Substitutions in a nanobody against a bacterial TIGR04076 family protein

The target, a TIGR04076 family protein: MTDPTSNPNAPQEAPVPAGSAGAAAASGASDEFELYDLRVEVVESGRPFVMHAKKGDWFEVIGGRVILPKDNPSFSLYGLLAVLPFIPAKQRPTHPNDWMTTDTLIASTDPACGVQFKITRLGRRTLRHGDFSVVPLDAGDNA

The starting nanobody, numbered sequentially along its chain: EVQLVESGGGVVQPGGSLRLSCVASRITFSSNIMAWYRQTPGNQRDWLATIDIDGDTNYADSVKGRFTVSRDNAKNTVYLQMNSLRPEDTALYYCRDLDGNYWGQGTLVTVSS

Here is the predicted structure of the unmutated complex.
């Protein structure tokens, strides 16, 4: 029935590009790469929560942009401190056995408050190097 | 200017099915990542599903296995097939263009026993 070792959410042992990671569409372009878009959401842990964080508060990371919902345009400062170190790693395709692939929950920095955050990968986006960096590609044969 | 119009909402009994549609105008639909969200009164919008330009899909745990997102680029339309509906699925359903951060106006789904 089910694969005995699969992580249902993550690309398991599959090469991060299930055979064609952007390969078919964008991978042919030598300047392209993929990032996951992310949703970050406050999850109530069963303790009273504080830190100006309310269950259901969320923001997204779409490509290189942080997007707050227009009708609730704030997010806990200390919540940001807890989640931001993981955002770059969560955006990159990671090995199926990596805990960045398997784990979605991040604890708050205050052990007494009980607030947790969930980081969910929404899907992959193809990006171009030149949109993010002025450092030239293809410098590999100089040195 | 950019317009996303959802349709297909309605009243259905538990265990029933509905298919939602979202027609997009004035965007290059085939190049945009599209998503579905829902919202109940007094709550934030919850993400449900995303479909990227290659047709690859991701789902929230709460709907995985029951909902299927698909797209028809020739018709500039994204769909949400909702099966095995539950009273908890009662909500206003929104289509969203993730690239341009555009939202539709929503279509109401009511699952009543």
């Amino acid at each position: 029935m089910t694969d005995p070792t699969s992580n249902p959410n993550a690309p398991q042992e599959a090469p991060v590009p299930a055979g064609s990671a952007g390969a078919a569409a964008a991978s042919g372009a030598s300047d392209e790469f993929e990032l996951y878009d992310l949703r970050v959401e406050v999850v109530e842990s069963g303790r009273p929560f504080v830190m100006h964080a309310k269950k259901g508060d969320w923001f997204e990371v779409i490509g290189g942009r942080v997007i707050l919902p227009k009708d609730n345009p704030s997010f806990s400062l200390y919540g940001l401190l807890a989640v931001l170190p993981f955002i770059p790693a969560k955006q990159r395709p990671t090995h199926p056995n990596d805990w960045m692939t398997t784990d979605t929950l991040i604890a708050s920095t205050d052990p007494a408050c009980g607030v947790q955050f969930k980081i969910t990968r929404l899907g992959r986006r193809t990006l171009r190097h030149g949109d993010f960096s002025v450092v030239p590609l293809d410098a590999g044969d100089n040195a | 200017e950019v317009q996303l119009v959802e349709s297909g909402g309605g009243v259905v009994q538990p265990g029933g099915s509905l298919r939602l549609s979202c027609v997009a105008s004035r965007i290059t639909f085939s190049s945009n990542i599209m998503a579905w969200y829902r919202q109940t009164p007094g709550n934030q919008r919850d993400w449900l599903a995303t479909i990227d330009i290659d047709g690859d899909t991701n789902y929230a745990d709460s709907v995985k296995g029951r909902f299927t997102v698909s797209r028809d680029n020739a018709k500039n339309t994204v769909y949400l097939q909702m099966n095995s509906l539950r009273p908890e699925d009662t909500a206003l359903y929104y289509c969203r263009d993730l690239d341009g951060n555009y939202w539709g106006q929503g279509t109401l789904v009511t699952v009543s026993s």

Every structure and every effect on binding described here is computed rather than measured.

Does predicted binding drop with N58D? Yes, it drops steeply. In the starting nanobody, N58 of CDR2 rests against the target's L122 and G123, whereas the mutant has no reliable modelled position on the target. Aspartate is nearly the same size as asparagine, so the likely problem is a negative charge beside a nonpolar side chain and backbone. The starting sequence remains the working design.

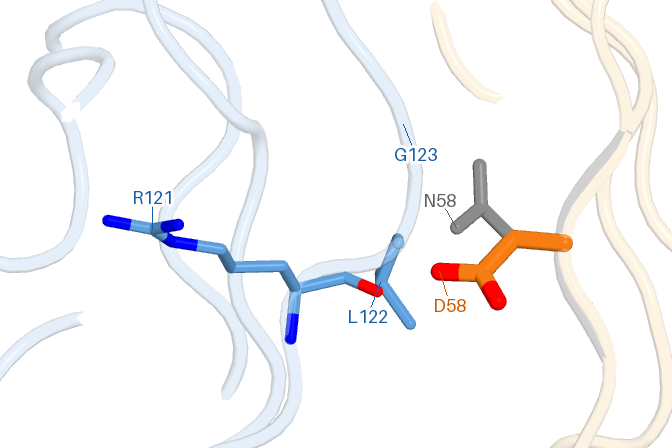
N58D overlaid on the earlier pose near target R121, L122 and G123, with the old side chain gray, the new one orange and target residues blue. Each close-up shows one of several predicted models, with close polar atoms joined by dashes; the description keeps to bonds found in a majority of the models.

Could you say whether T50F is a favorable change? No, it is predicted to be strongly unfavorable. T50, also in CDR2, hydrogen-bonds to the backbone of target L122. Phenylalanine has no hydroxyl and needs much more room, and the model cannot place the mutant with confidence. The ring is probably too bulky for such a close approach, and threonine stays.

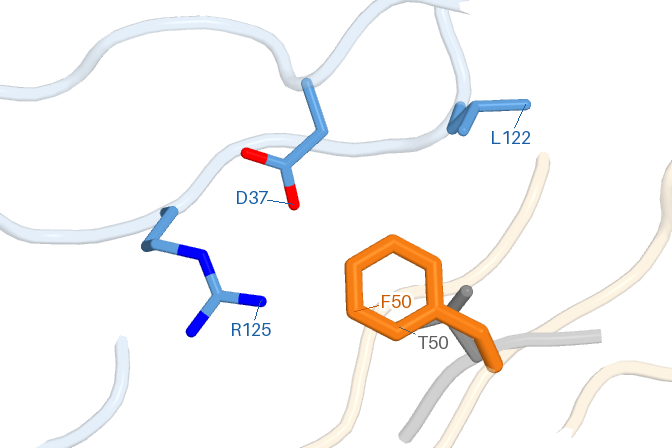
T50F with target D37, L122 and R125.

Does T50W+L98R reduce how well the binder holds the target? Yes, the predicted hold is greatly reduced. Tryptophan puts an even larger ring where T50 meets the target's L122 backbone, while arginine brings a charge to CDR3 where L98 lies against target I62. No dependable pose emerges. Either substitution could be responsible, and neither is kept.

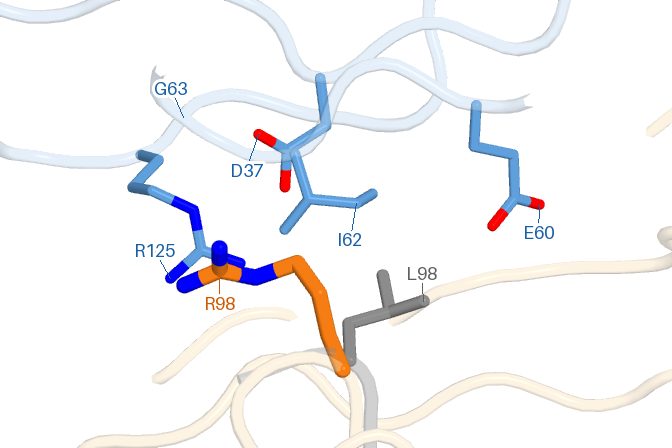
L98R overlaid on the earlier pose near target E60, I62 and R125.

What is the binding outcome of L98G? Predicted binding is severely impaired, and the mutant is set aside. Glycine removes the side chain that touches target I62, and the modelled complex becomes uncertain. Lost hydrophobic packing is a plausible cause, as is the extra flexibility glycine gives a loop.

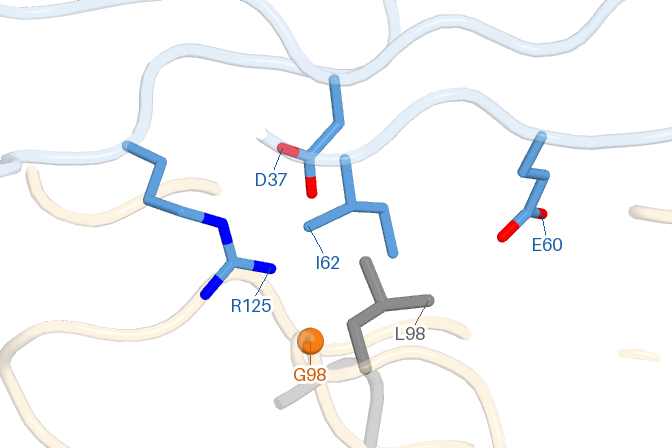
L98G with target E60, I62 and R125.

Does computed binding fall with I33V? Yes, it falls. In CDR1, I33 leans on target R125, whose long side chain offers a partly nonpolar surface. Valine keeps that contact, and the binder's N58 even gains a hydrogen bond to the target's L122 backbone. The contacts therefore do not explain the decline, though the shorter side chain may fit less snugly. Isoleucine is retained.

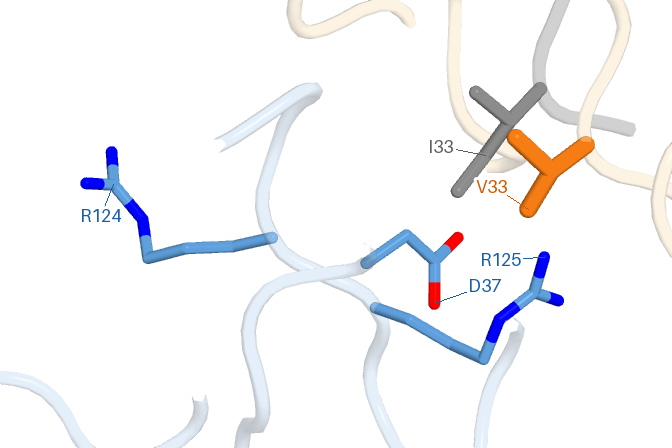
I33V with target D37, R124 and R125.

Is I53K+N58T a favorable change? Yes, the prediction is favorable, and this mutant becomes the working design. In CDR2, I53 has no lasting contact with the target, but K53 forms a salt bridge with target E34 and lies against T126. T58 trades asparagine's packing on target L122 and G123 for a hydrogen bond to the R121 backbone.

Nearby, the binder's I33 and D52 settle against target G123, and D52 bonds to the target's R124 backbone. In exchange, the binder's Q44 leaves target W58, and its R45 and T50 lose their hydrogen bonds to target R39 and L122. Pairing lysine with glutamate makes chemical sense, but this mutant cannot separate the effects of its two substitutions.

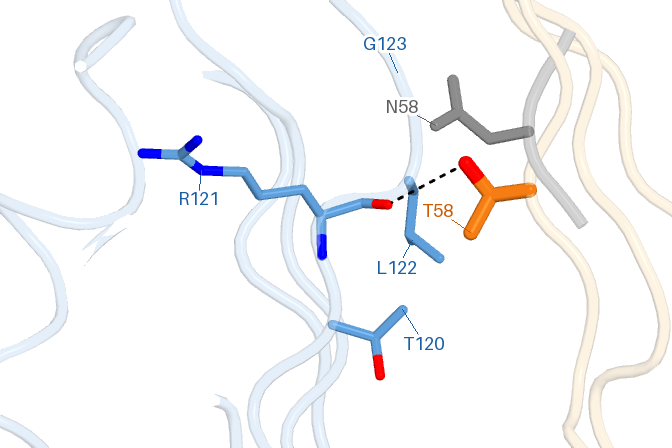
N58T with target R121, L122 and G123.

Does D52Q loosen the binder's grip? No, the predicted grip is about the same. Glutamine preserves this CDR2 residue's hydrogen bond to the target's R124 backbone but no longer touches G123. As the binder shifts, its framework residues Q44 and R45 regain contacts with the target, while I33, W47 and T50 give some up. The gains and losses may cancel, and the negative charge seems dispensable. The working design keeps D52.

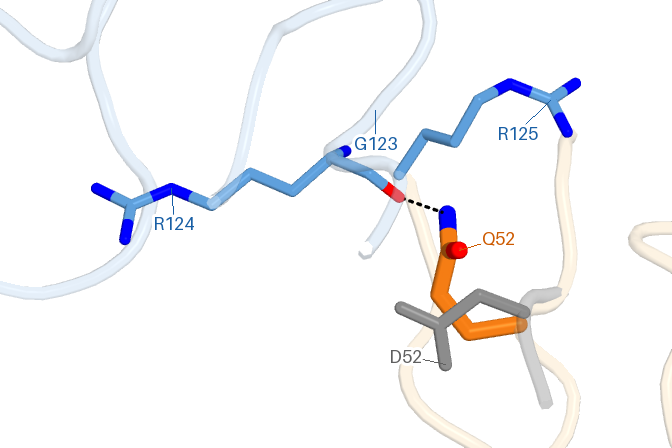
D52Q with target G123, R124 and R125, the old binder overlaid on the new pose.

How does D99L affect binding? Predicted binding is essentially unchanged, and the substitution is not adopted. D99 in CDR3 has a salt bridge and packing with target R125, plus a backbone hydrogen bond with target R65. Leucine retains only the packing, while its neighbor L98 picks up a contact with target L122. Either the polar interactions contribute little, or nonpolar contact makes up for them.

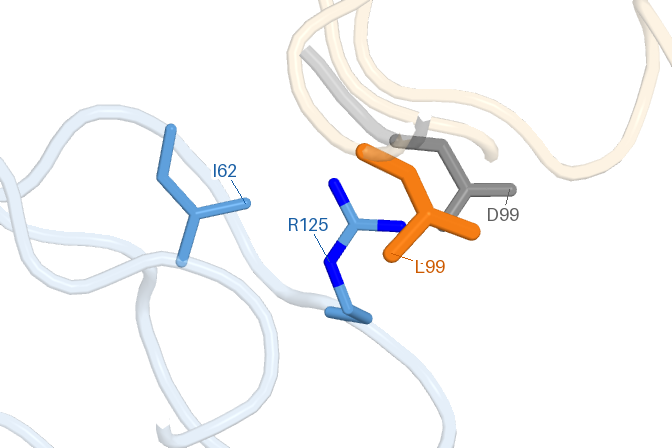
D99L with target I62 and R125.

Does binding drop in the model with L98W? Yes, sharply. Replacing the leucine that sits against target I62 leaves the binder without a trustworthy pose. Tryptophan is hydrophobic too, so that property alone is apparently insufficient. Together with the glycine mutant, this suggests a space suited to a medium-sized side chain, and leucine remains.

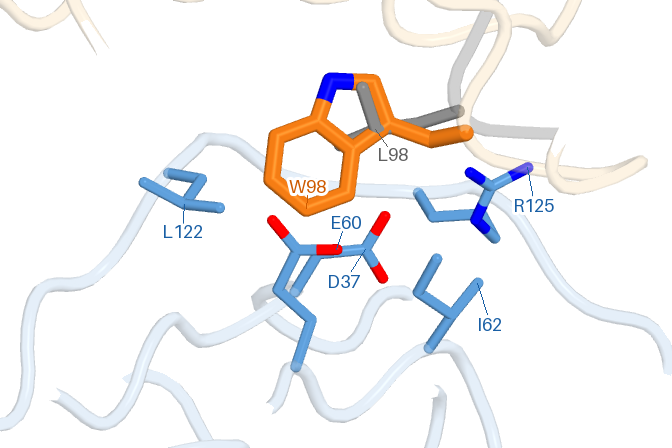
L98W with target E60, I62, L122 and R125.

Would L98I be a favorable change? No, it is computed to be unfavorable. Isoleucine still touches target I62, but the binder's adjacent D99 loses its backbone hydrogen bond with target R65. Isoleucine has leucine's volume yet branches closer to the backbone, which may alter how CDR3 lies. Shape seems to matter as well as size, and the working design keeps L98.

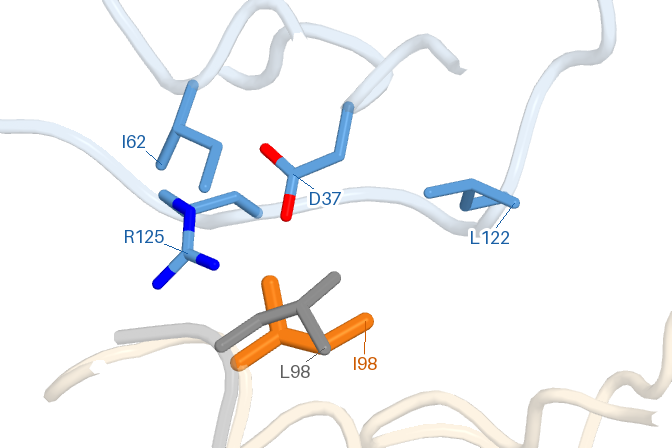
L98I with target I62, L122 and R125.

Does D56R weaken the hold on the target? No, the predicted hold becomes firmer, and the substitution is carried forward. D56 in CDR2 pairs with target R124 in the starting nanobody, but it has no persistent partner in the working design. Arginine forms a salt bridge with target E34 and lies along R124, contacts that appear to outweigh the closeness of two positive charges.

The binder also shifts. Its Q44 reaches target G56, its R45 recovers the backbone bond with target R39, and its D46 approaches the similarly charged target E41. Meanwhile, its I33 and D52 leave target G123, and its W47 leaves target R39.

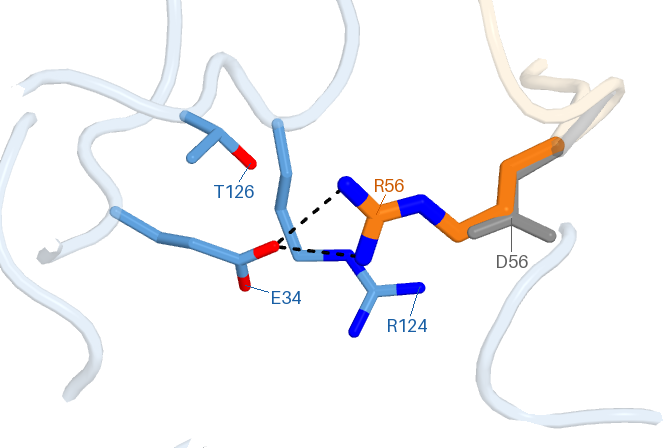
D56R with target E34, R124 and T126, the old binder overlaid on the new pose.

What does N101L do to binding? Predicted binding improves, and this mutant becomes the working design. N101 in CDR3 only grazes target I67, whereas leucine nestles against the target's I62, R65 and I67. Those isoleucines and the nonpolar stem of the arginine probably suit a hydrophobic partner better than an amide. The pose adjusts as well, and the backbone hydrogen bond of the binder's L98 moves from target R65 to R125.

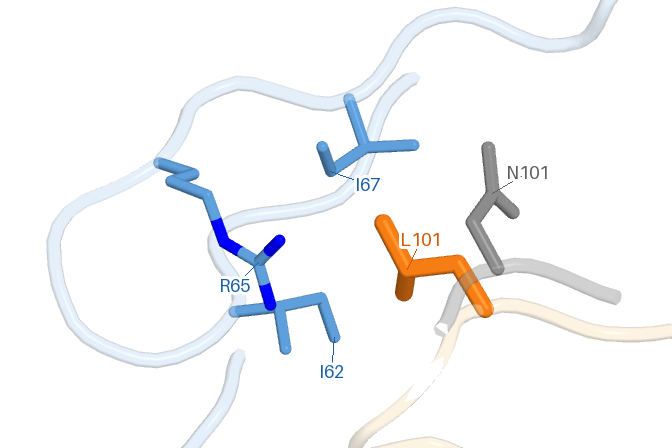
N101L with target I62, R65 and I67.

Does predicted binding decline with R56Y? Yes, it declines, so arginine stays. Tyrosine still lies against target R124 and removes the pairing of like charges, but it gives up the salt bridge with target E34. Since arginine outperforms both aspartate and tyrosine here, a positive charge within reach of E34 is the likeliest source of its advantage.

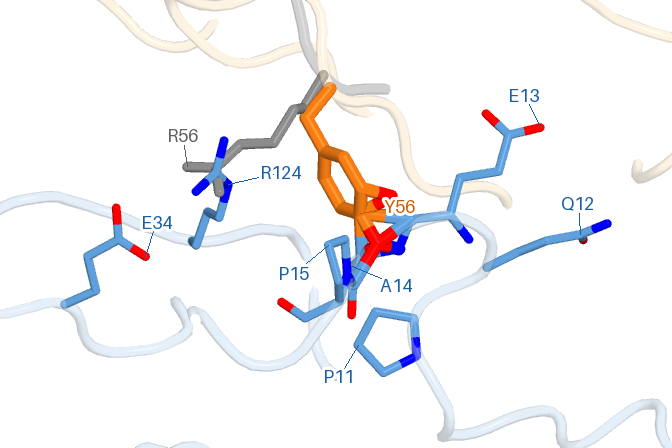
R56Y with target E34 and R124 and the stretch from P11 to P15.

Is the reversion T58N favorable? It is predicted to be neutral, neither helpful nor harmful. In the current working design, T58 packs against target L122. Asparagine touches both L122 and G123, with a shift in pose. Either small, uncharged polar residue seems acceptable, unlike aspartate. This hints that I53K drove the earlier joint gain, although the binder has changed since then. T58 is kept.

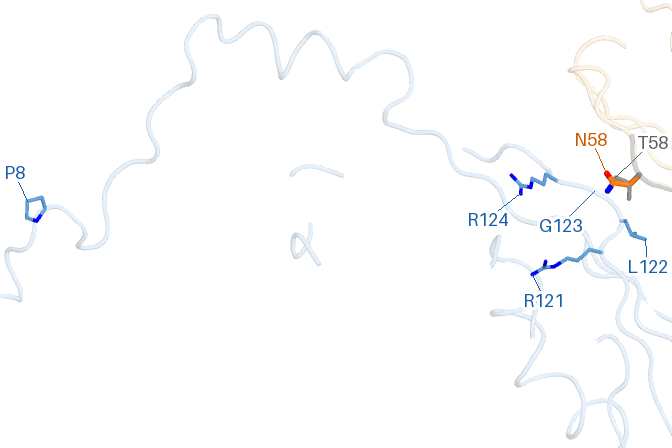
T58N with target R121, L122, G123 and R124.

Does I33W+L101Y reduce the binder's hold? Yes, the modelled hold is far weaker. Aromatic rings replace both I33, which rests on target R125, and L101, which covers target I62, R65 and I67. The mutant cannot be confidently positioned. Crowding at either site is plausible, but the pair does not reveal which, and both substitutions are discarded.

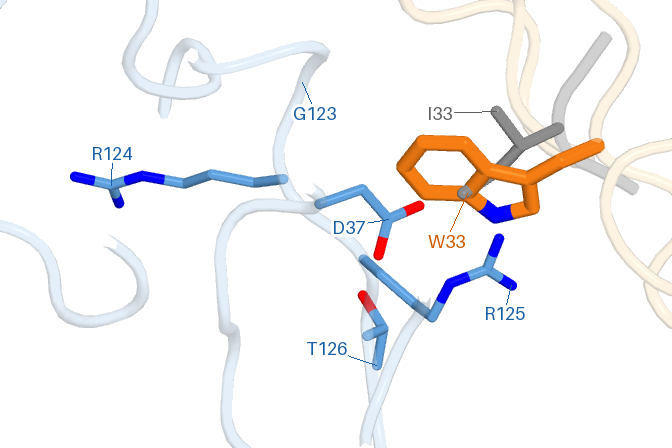
I33W with target D37, R124 and R125.

How does binding fare with L98E? It is predicted to be badly impaired. L98 in the working design makes a backbone hydrogen bond with target R125. With glutamate, the binder adopts a different pose in which this residue only brushes the target's I62 and R125. A charged side chain probably cannot sit where leucine does, even with an arginine nearby, so L98 is retained.

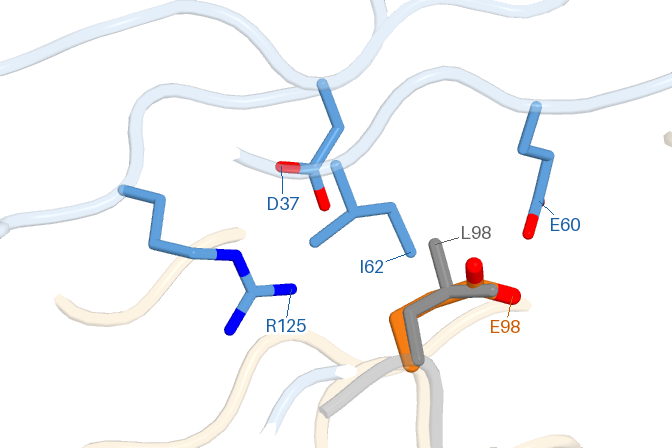
L98E with target D37, E60, I62 and R125, the old binder overlaid on the new pose.

Does computed binding drop with I33D? Yes, by a wide margin. Isoleucine's packing on target R125 disappears, the pose shifts, and the aspartate ends up close to target D37 with no salt bridge to R125. Repulsion between the acids probably compounds the lost packing. The working design keeps I33.

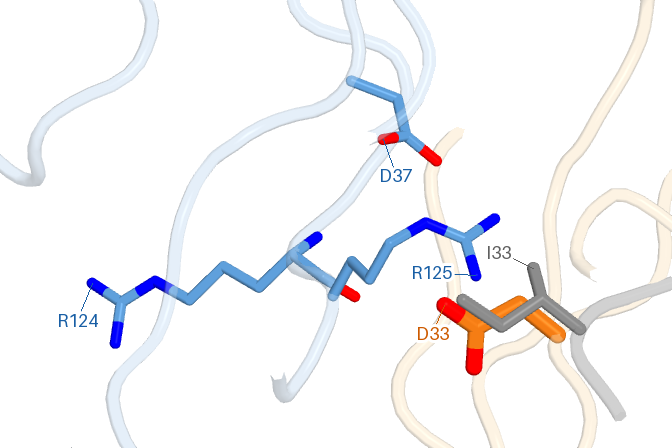
I33D with target D37, R124 and R125.

Is D99N a favorable change? The prediction is neutral, and aspartate stays. The salt bridge between the binder's D99 and target R125 becomes a hydrogen bond. As with leucine at this position, removing the charge costs little, which suggests that this salt bridge is not essential.

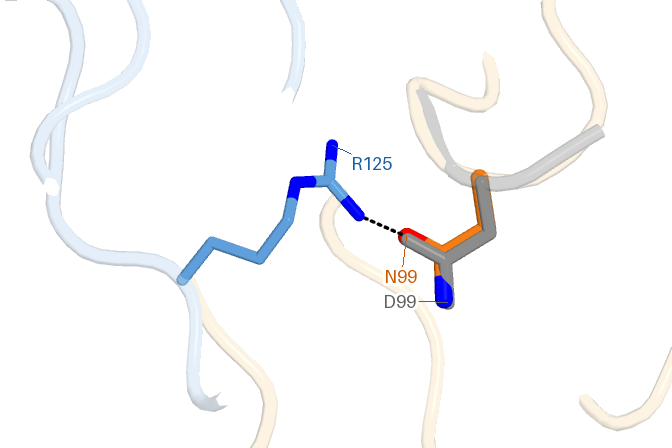
D99N with target R125.

The best design overall carries I53K+D56R+N58T+N101L. It is predicted to bind far better than the starting nanobody, with a confidently modelled interface.

Its sequence is: EVQLVESGGGVVQPGGSLRLSCVASRITFSSNIMAWYRQTPGNQRDWLATIDKDGRTTYADSVKGRFTVSRDNAKNTVYLQMNSLRPEDTALYYCRDLDGLYWGQGTLVTVSS

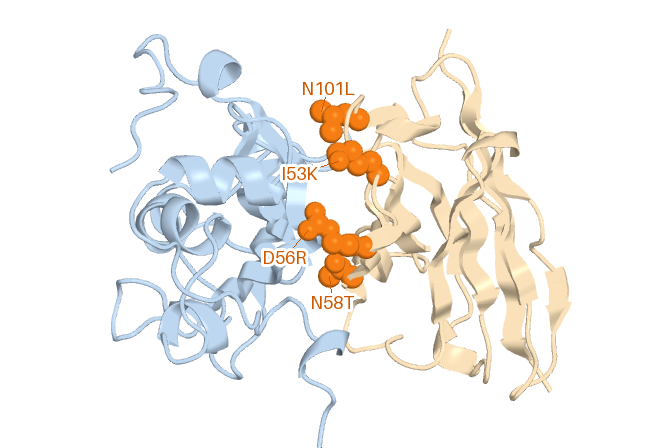
The whole final complex, with the target pale blue, the binder pale orange and the side chains that differ from the start shown as orange spheres.

What does this target want from a binder? The predictions favor aliphatic side chains of closely matched size and shape: I33 against target R125, leucine at 98, and L101 across target I62, R65 and I67. They also favor a positive charge from CDR2 beside target E34. R56 supplies it in the final model, where K53 no longer makes steady contact. Along target L122, small, uncharged polar residues are preferred, with threonine at 50 and threonine or asparagine at 58. Positions 52 and 99 appear more tolerant and can do without their negative charges.

The binder's framework completes the modelled interface. Y37 joins R96 of CDR3 in bonding to target E60, Q44 lies against target G56, W58 and N72, R45 and D46 engage target R39, and W47 rests on target T120 and L122. None of these binder residues is substituted here, so their individual importance is untested.

The predictions argue against acidic residues at binder positions 33, 58 and 98, aromatic rings at 50 and 98, glycine at 98, and the combination of rings at 33 and 101. Even conservative swaps, valine at 33 or isoleucine at 98, are expected to weaken binding.